Engineer: The target is an Lrp/AsnC family transcriptional regulator from Candidatus Bathyarchaeota archaeon.

Target sequence: MNIDTLDKKILNFLQKDARISFVKIAKQLGVSEGTVHLRVKKLIEEGVIKGFYTILDPEKIGLPIRAFIGLQADPSLYESILKKLSEINGVCGIYDVTGEFSALIDVKVGDKVELTRVIDQVGAIPGVKNTVTMLVLRVLKEDFGVTIR

Starting minibinder: GREEYLEHRRDAQARFFREAARLDAEGNDEALIQAMNDFFSELRAAKRRYGVDDDDDDDFYYFYPYFEYKNR

Predicted complex (target, then binder):
């Protein structure tokens, strides 16, 4: 799967404003509107564009508590642990990582009671040996786009 | 007016989706691009003809008619 220079330019426009019209992209890039449409269609079909989502401020919708939980796991139970983690309300990210943790999970919840519930649920999963909870005090930067060259 | 424009658009979309599905299945990207450009030109001309304001992206289709012209 190869993306060319035109594809990269289209992707950059969409990362800045996913609602930008293809007419505007086409005008800026000096190509036809149909060309932009076909390129975007193919980028979606090939999975380069995984989807379009609205980014919310969790605090303003009642989820002001953000934490990362690192866990260490029995390797023989790891796949079942990952499946159970995906079922926990409040878990919005699960990352298979290298280093001292087997997995790192991203948690967004409404209060300390909910955070405690998530911590207890993670720790109760068979095969989870240790957990470390890292409460996020402030989010200073969180970019959802990537630099494309 | 708007009712005449919407009737025109419905007919044009049906023609475009059928042709686009065929061209896409054949892998004829250049013809598909031309069909898309022709469709957009036709809609712009119809908006002018029927006096419809260009103020909305009712055609919020930037990822779009793919599901519409693929003939389920």
């Amino acid at each position: 799967m190869n993306i060319d220079t035109l594809d990269k330019k289209i992707l950059n426009f969409l990362q800045k404003d996913a609602r930008i019209s293809f007419v505007k992209i086409a005008k800026q890039l000096g190509v036809s509107e149909g060309t932009v449409h076909l390129r975007v269609k193919k980028l979606i079909e090939e999975g380069v564009i995984k989807g379009f989502y609205t980014i919310l401020d969790p605090e303003k919708i009642g989820l002001p508590i953000r934490a990362f939980i690192g866990l260490q796991a029995d390797p023989s139970l790891y796949e079942s642990i990952l499946k159970k983690l995906s079922e926990i309300n409040g878990v919005c990210g699960i990352y298979d990582v290298t280093g001292e943790f087997s997995a790192l999970i991203d948690v967004k919840v409404g209060d300390k009671v909910e955070l405690t519930r998530v911590i207890d649920q993670v720790g109760a999963i068979p095969g989870v040996k240790n957990t470390v909870t890292m409460l996020v005090l402030r989010v200073l930067k969180e970019d959802f786009g990537v630099t494309i060259r | 007016g708007r009712e005449e424009y919407l009737e025109h658009r419905r007919d044009a979309q049906a023609r475009f989706f059928r042709e686009a599905a065929r061209l896409d299945a054949e892998g004829n990207d250049e013809a598909l691009i031309q069909a898309m450009n022709d469709f957009f030109s036709e809609l712009r001309a119809a908006k002018r003809r029927y006096g419809v304001d260009d103020d909305d992206d009712d055609d919020f289709y930037y990822f779009y008619p793919y599901f519409e012209y693929k003939n389920r």

Analyst: All structures and binding effects here are computed predictions, not measurements.

Engineer: Is the binder candidate N37->D + F60->M + F63->L likely to gain or lose affinity?

Analyst: Likely to gain, so it becomes the current lead. Like asparagine, binder D37 hydrogen-bonds to target S32 and the G34 backbone. Aspartate may suit this helix start despite target E33 nearby. Binder positions 60 and 63 lack steady contacts before and after, and no replacement can be credited alone.

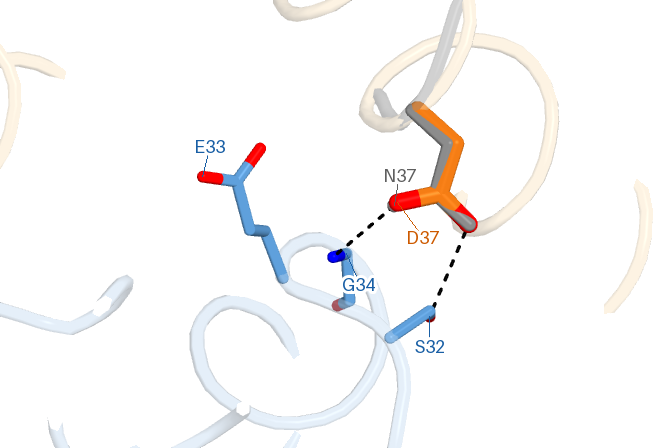
Binder N37->D beside target S32, E33 and G34, with the old side chain gray, the new orange and the target blue. In every panel, a dashed line is a polar contact in that particular model; only those that persist from model to model count as bonds in the text.

Engineer: What affinity change is expected from L32->P + Y62->Q + Y64->A?

Analyst: A large predicted decrease, with no reliable placement on the target. The old residues touched target L38, R19 and K41, respectively. Proline may distort the binder's second helix, while the other replacements remove aromatic surface.

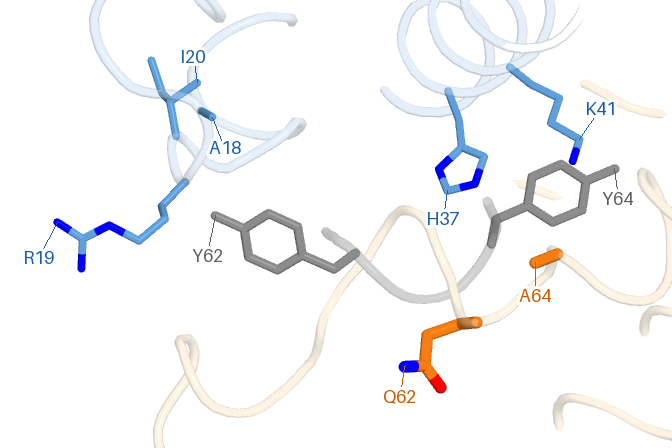
Binder Y62->Q and Y64->A near target R19 and K41.

Engineer: Is L32->Y + Y64->L + F67->L predicted to bind more strongly?

Analyst: Yes, it appears to, and takes the lead in a shifted pose. Binder L32 touched only target L38; tyrosine also reaches K41 and hydrogen-bonds to H37, plausibly helping. Binder position 64 leaves target K41, while the previously unengaged position 67 meets target I44 and F52.

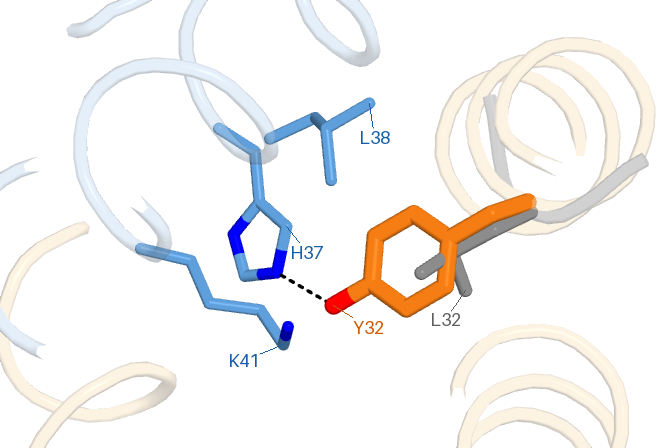
Binder L32->Y beside target H37, L38 and K41.

Engineer: Assess whether I33->V + M36->F + D57->L + D59->T gains or loses affinity.

Analyst: It likely gains and carries forward. Binder V33 retains contact with target G34, T35 and L38. Binder F36 extends from target H37 to E33 and G34, and T59 keeps target F22 while adding E33 and H37. This broader packing may help; binder L57 merely grazes target V23.

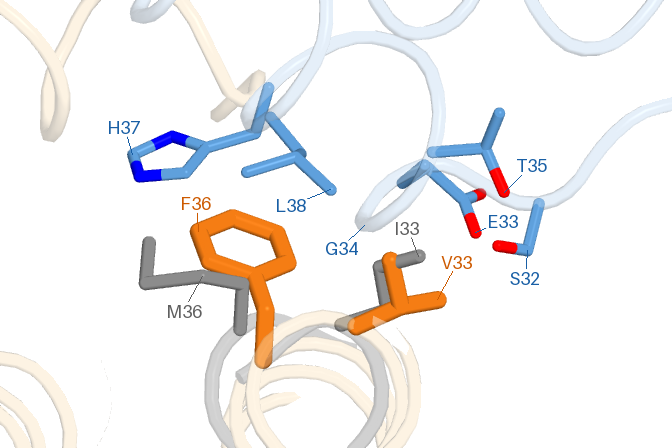
Binder I33->V and M36->F near target E33, G34, T35, H37 and L38.

Engineer: How should affinity change with R9->E + F16->Y + E19->L + P65->S?

Analyst: An increase is predicted, making this the current lead. Binder F16 brushed target H37, and none of the new residues makes steady contact. Elsewhere, binder T59 and L63 regain interactions with target F22, but the contacts offer no clear explanation.

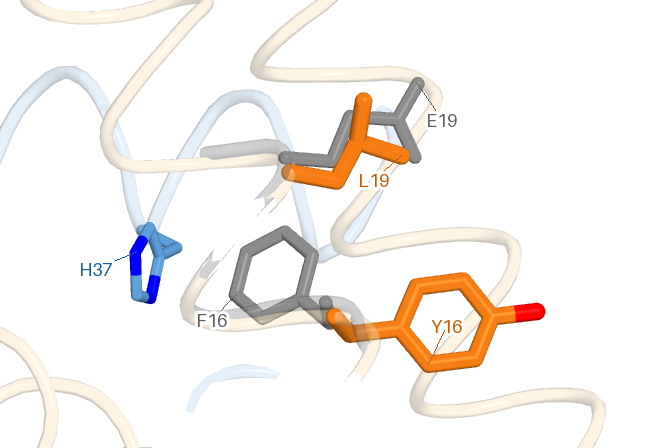
Binder F16->Y and E19->L, shown with target H37.

Engineer: Does V33->N + T59->M + M60->L + K70->L look stronger?

Analyst: No, predicted binding is far weaker, without a dependable pose. Polar asparagine may fit poorly where valine met target L38. Also at risk are binder T59 and M60 against target F22, and binder K70's salt bridge to target E45.

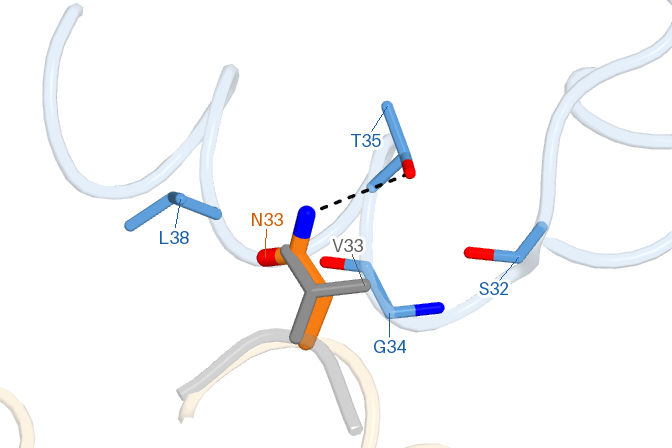
Binder V33->N near target G34, T35 and L38.

Engineer: Would N28->D + Y32->L + V33->I + L63->I gain or lose affinity?

Analyst: It likely loses a great deal. Binder L32 gives up tyrosine's hydrogen bond to target H37 and scarcely reaches L38. That seems the likeliest cause, since binder I33 and I63 keep their predecessors' partners and position 28 stays unengaged.

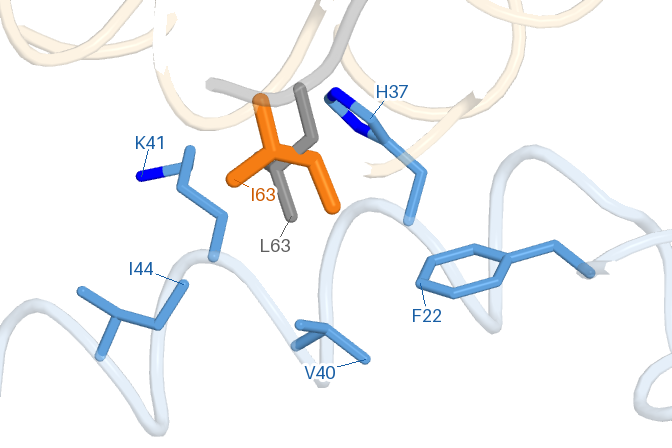
Binder L63->I among target F22, H37, V40 and K41.

Engineer: What change is expected for L6->E + Y32->L?

Analyst: A decrease in predicted affinity. Binder position 6 has no steady contact either way, while L32 only skims target L38 and K41. This strengthens the case for tyrosine's reach and hydroxyl, though the smaller loss suggests other replacements also hurt the previous candidate.

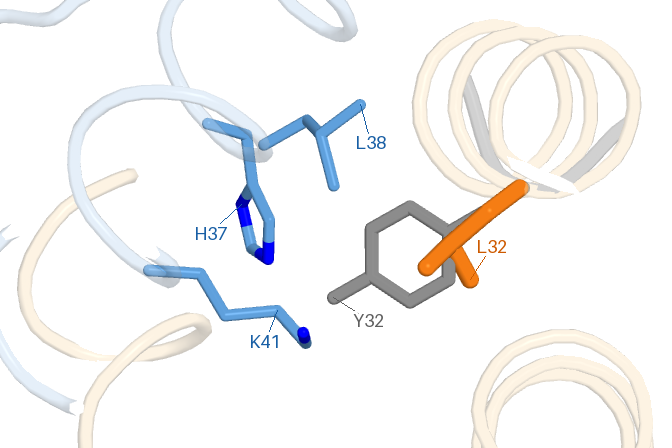
Binder Y32->L beside target H37, L38 and K41.

Engineer: Is stronger binding predicted for D24->P + V33->D + D37->G + F40->Y?

Analyst: No, it appears much weaker, and its placement is uncertain. It removes binder D24's salt bridge to target K41 and D37's hydrogen-bonding side chain, and puts charge where binder V33 packed. Proline and glycine may also destabilize the helices.

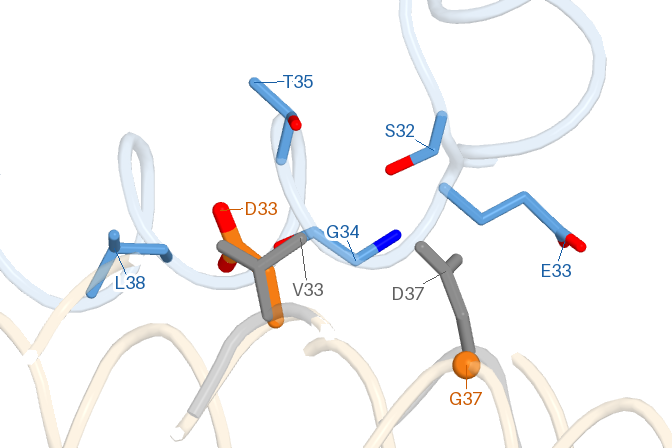
Binder V33->D and D37->G, overlaid on the earlier pose near target S32, G34 and L38.

Engineer: Is a gain or loss likely with V33->S + L63->Q + K70->W?

Analyst: A large loss is predicted, and the binder shifts. Its S33 hydrogen-bonds to the target G34 backbone but abandons T35 and L38. Binder Q63 loses leucine's packing against target F22, H37, V40 and K41, and W70 forfeits the bridge to target E45. Polar groups seem poor substitutes for that packing.

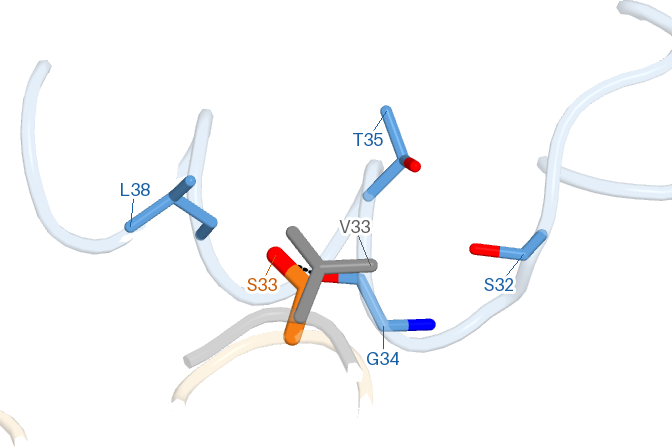
Binder V33->S near target G34, T35 and L38.

Engineer: What should F40->M + Y61->G do to affinity?

Analyst: An increase is expected, and this becomes the current lead. Binder M40 touches target E33 less than phenylalanine did, and position 61 remains unengaged. The benefit may be indirect: binder Y16 now hydrogen-bonds to target H37, and F36 returns to target E33 and G34.

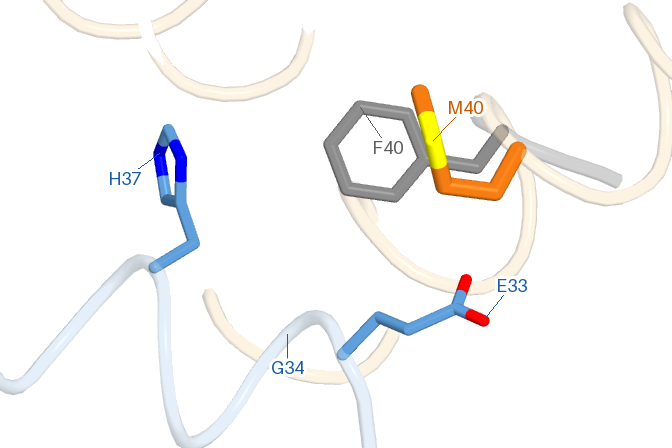
Binder F40->M near target E33, G34 and H37.

Engineer: Should Y32->T + D37->N + R44->Y + M60->Y bind more strongly?

Analyst: No, it is modelled as far weaker, with a displaced pose. Binder T32 loses tyrosine's contacts, N37 loses aspartate's hydrogen bonds, and Y44 trades the salt bridge to target E33 for packing. Binder Y60 keeps target F22 and F52 but not V40. Any of these could contribute.

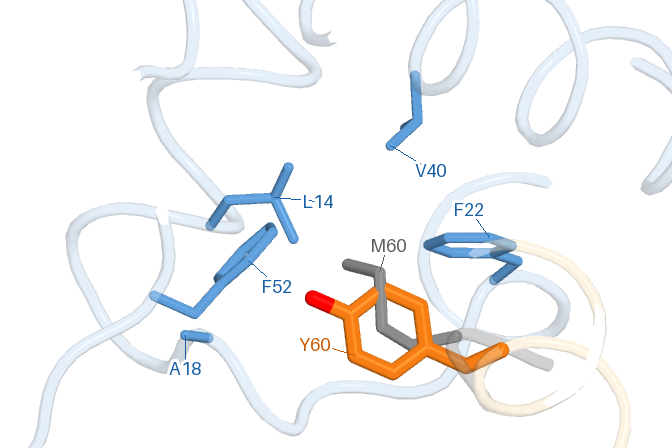
Binder M60->Y near target F22, V40 and F52.

Engineer: Assess D37->H + R44->E for a gain or loss.

Analyst: It likely loses affinity heavily. Binder H37 lacks aspartate's hydrogen bonds to target S32 and the adjoining backbone, while reversing binder R44's charge removes its bridge to target E33. Either loss, or both, could be responsible.

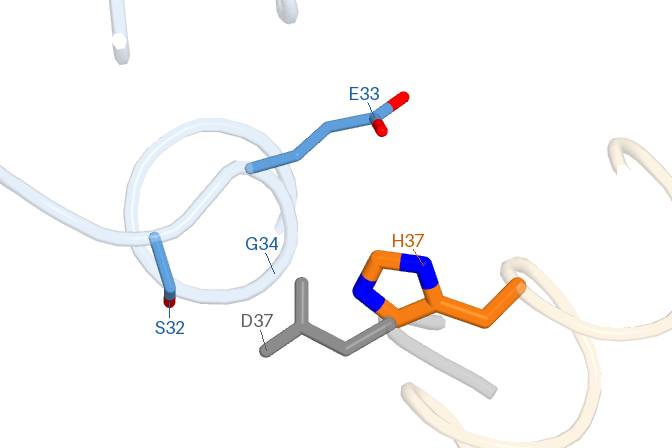
Binder D37->H beside target S32, E33 and G34.

Engineer: What is the expected change for L63->Q + L67->M + K70->E?

Analyst: A steep drop in computed affinity. The pose moves and all the replaced positions disengage, giving up packing around target F22, V40 and I44 and the bridge to E45. Glutamine probably suits that greasy patch poorly, and target E45 could repel glutamate.

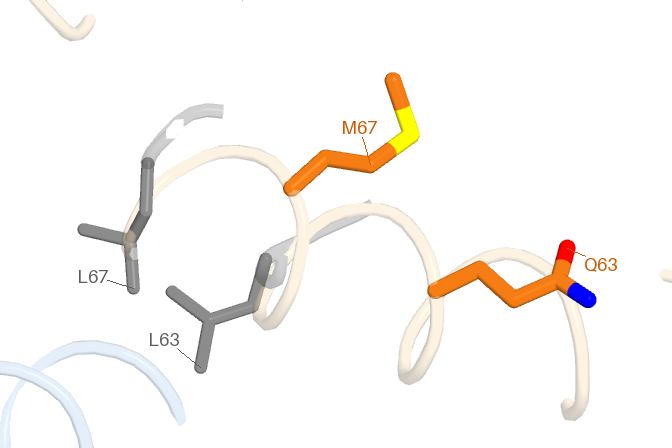
Binder L63->Q and L67->M, with the old binder overlaid on the new pose and no target residue close enough to draw.

Engineer: Is D24->E + D37->V + R44->I + L63->A predicted to bind more tightly?

Analyst: No, it appears far weaker, and no trustworthy arrangement emerges. Valine and isoleucine cannot reproduce the polar bonds to target S32 and E33, and alanine is probably too short to fill leucine's place by target F22 and V40.

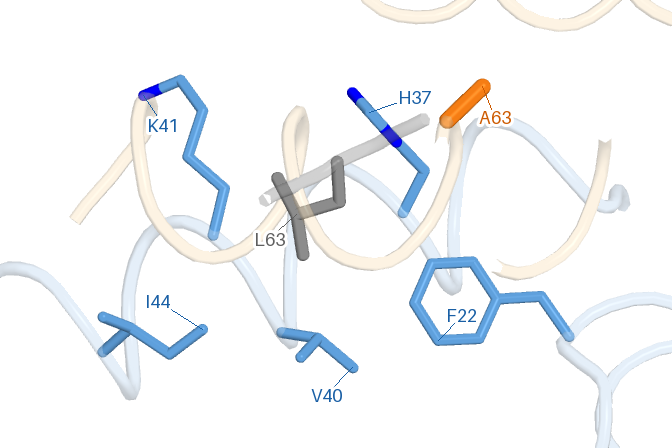
Binder L63->A, overlaid on the earlier pose near target F22, H37, V40 and K41.

Engineer: Is F36->Y + T59->Y likely to gain or lose affinity?

Analyst: Likely to lose. Binder Y36 keeps phenylalanine's partners, while Y59 spreads over target S21, F22 and V23 but lacks threonine's hydrogen bond to the F22 backbone. That loss, or burying the new hydroxyl at binder position 36, may explain it.

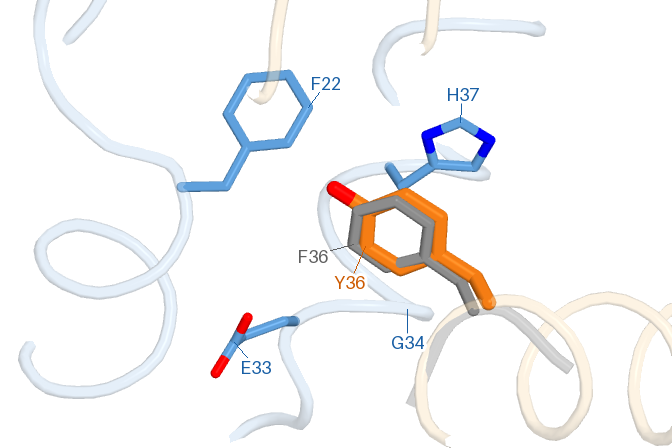
Binder F36->Y near target E33, G34 and H37.

Engineer: Which design is best overall?

Analyst: The lead that added F40->M + Y61->G, predicted to bind far better than the starting design.

Final sequence: GREEYLEHERDAQARYFRLAARLDAEGNDEAYVQAFDDFMSELRAAKRRYGVDDDDLDTMGYLLSYLEYKNR

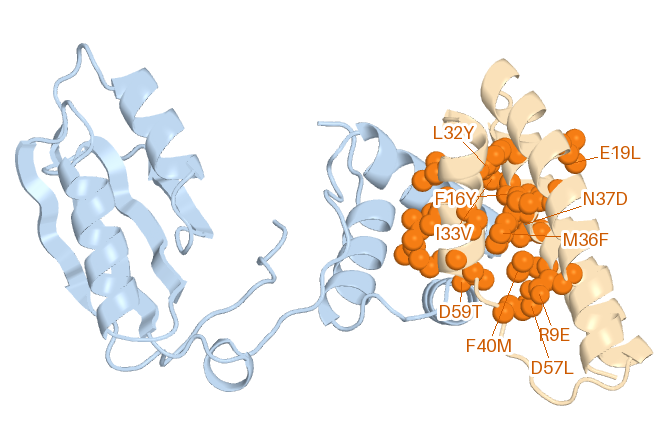
The final complex, with the target pale blue, the binder pale orange and side chains changed from the start as orange spheres.

Engineer: What does this target want from a binder?

Analyst: The predictions favor covering the target helix around G34, H37 and L38 with binder tyrosine at 32, compact nonpolar valine at 33 and phenylalanine at 36. Binder M60, L63 and L67 supply nonpolar packing across target F22, V40, I44 and F52.

Around that core, they favor hydrogen bonds from binder D37 to target S32 and the adjoining backbone, T59 to the target F22 backbone, and Y16 and Y32 to target H37. Binder D24, D29, R44 and K70 complement the charges of target K41, K42, E33 and E45, respectively.

They disfavor shrinking binder position 32, making 33 or 63 polar, replacing D37, breaking salt bridges, and adding proline to helices. Because the replacements come in groups, each individual preference remains an inference.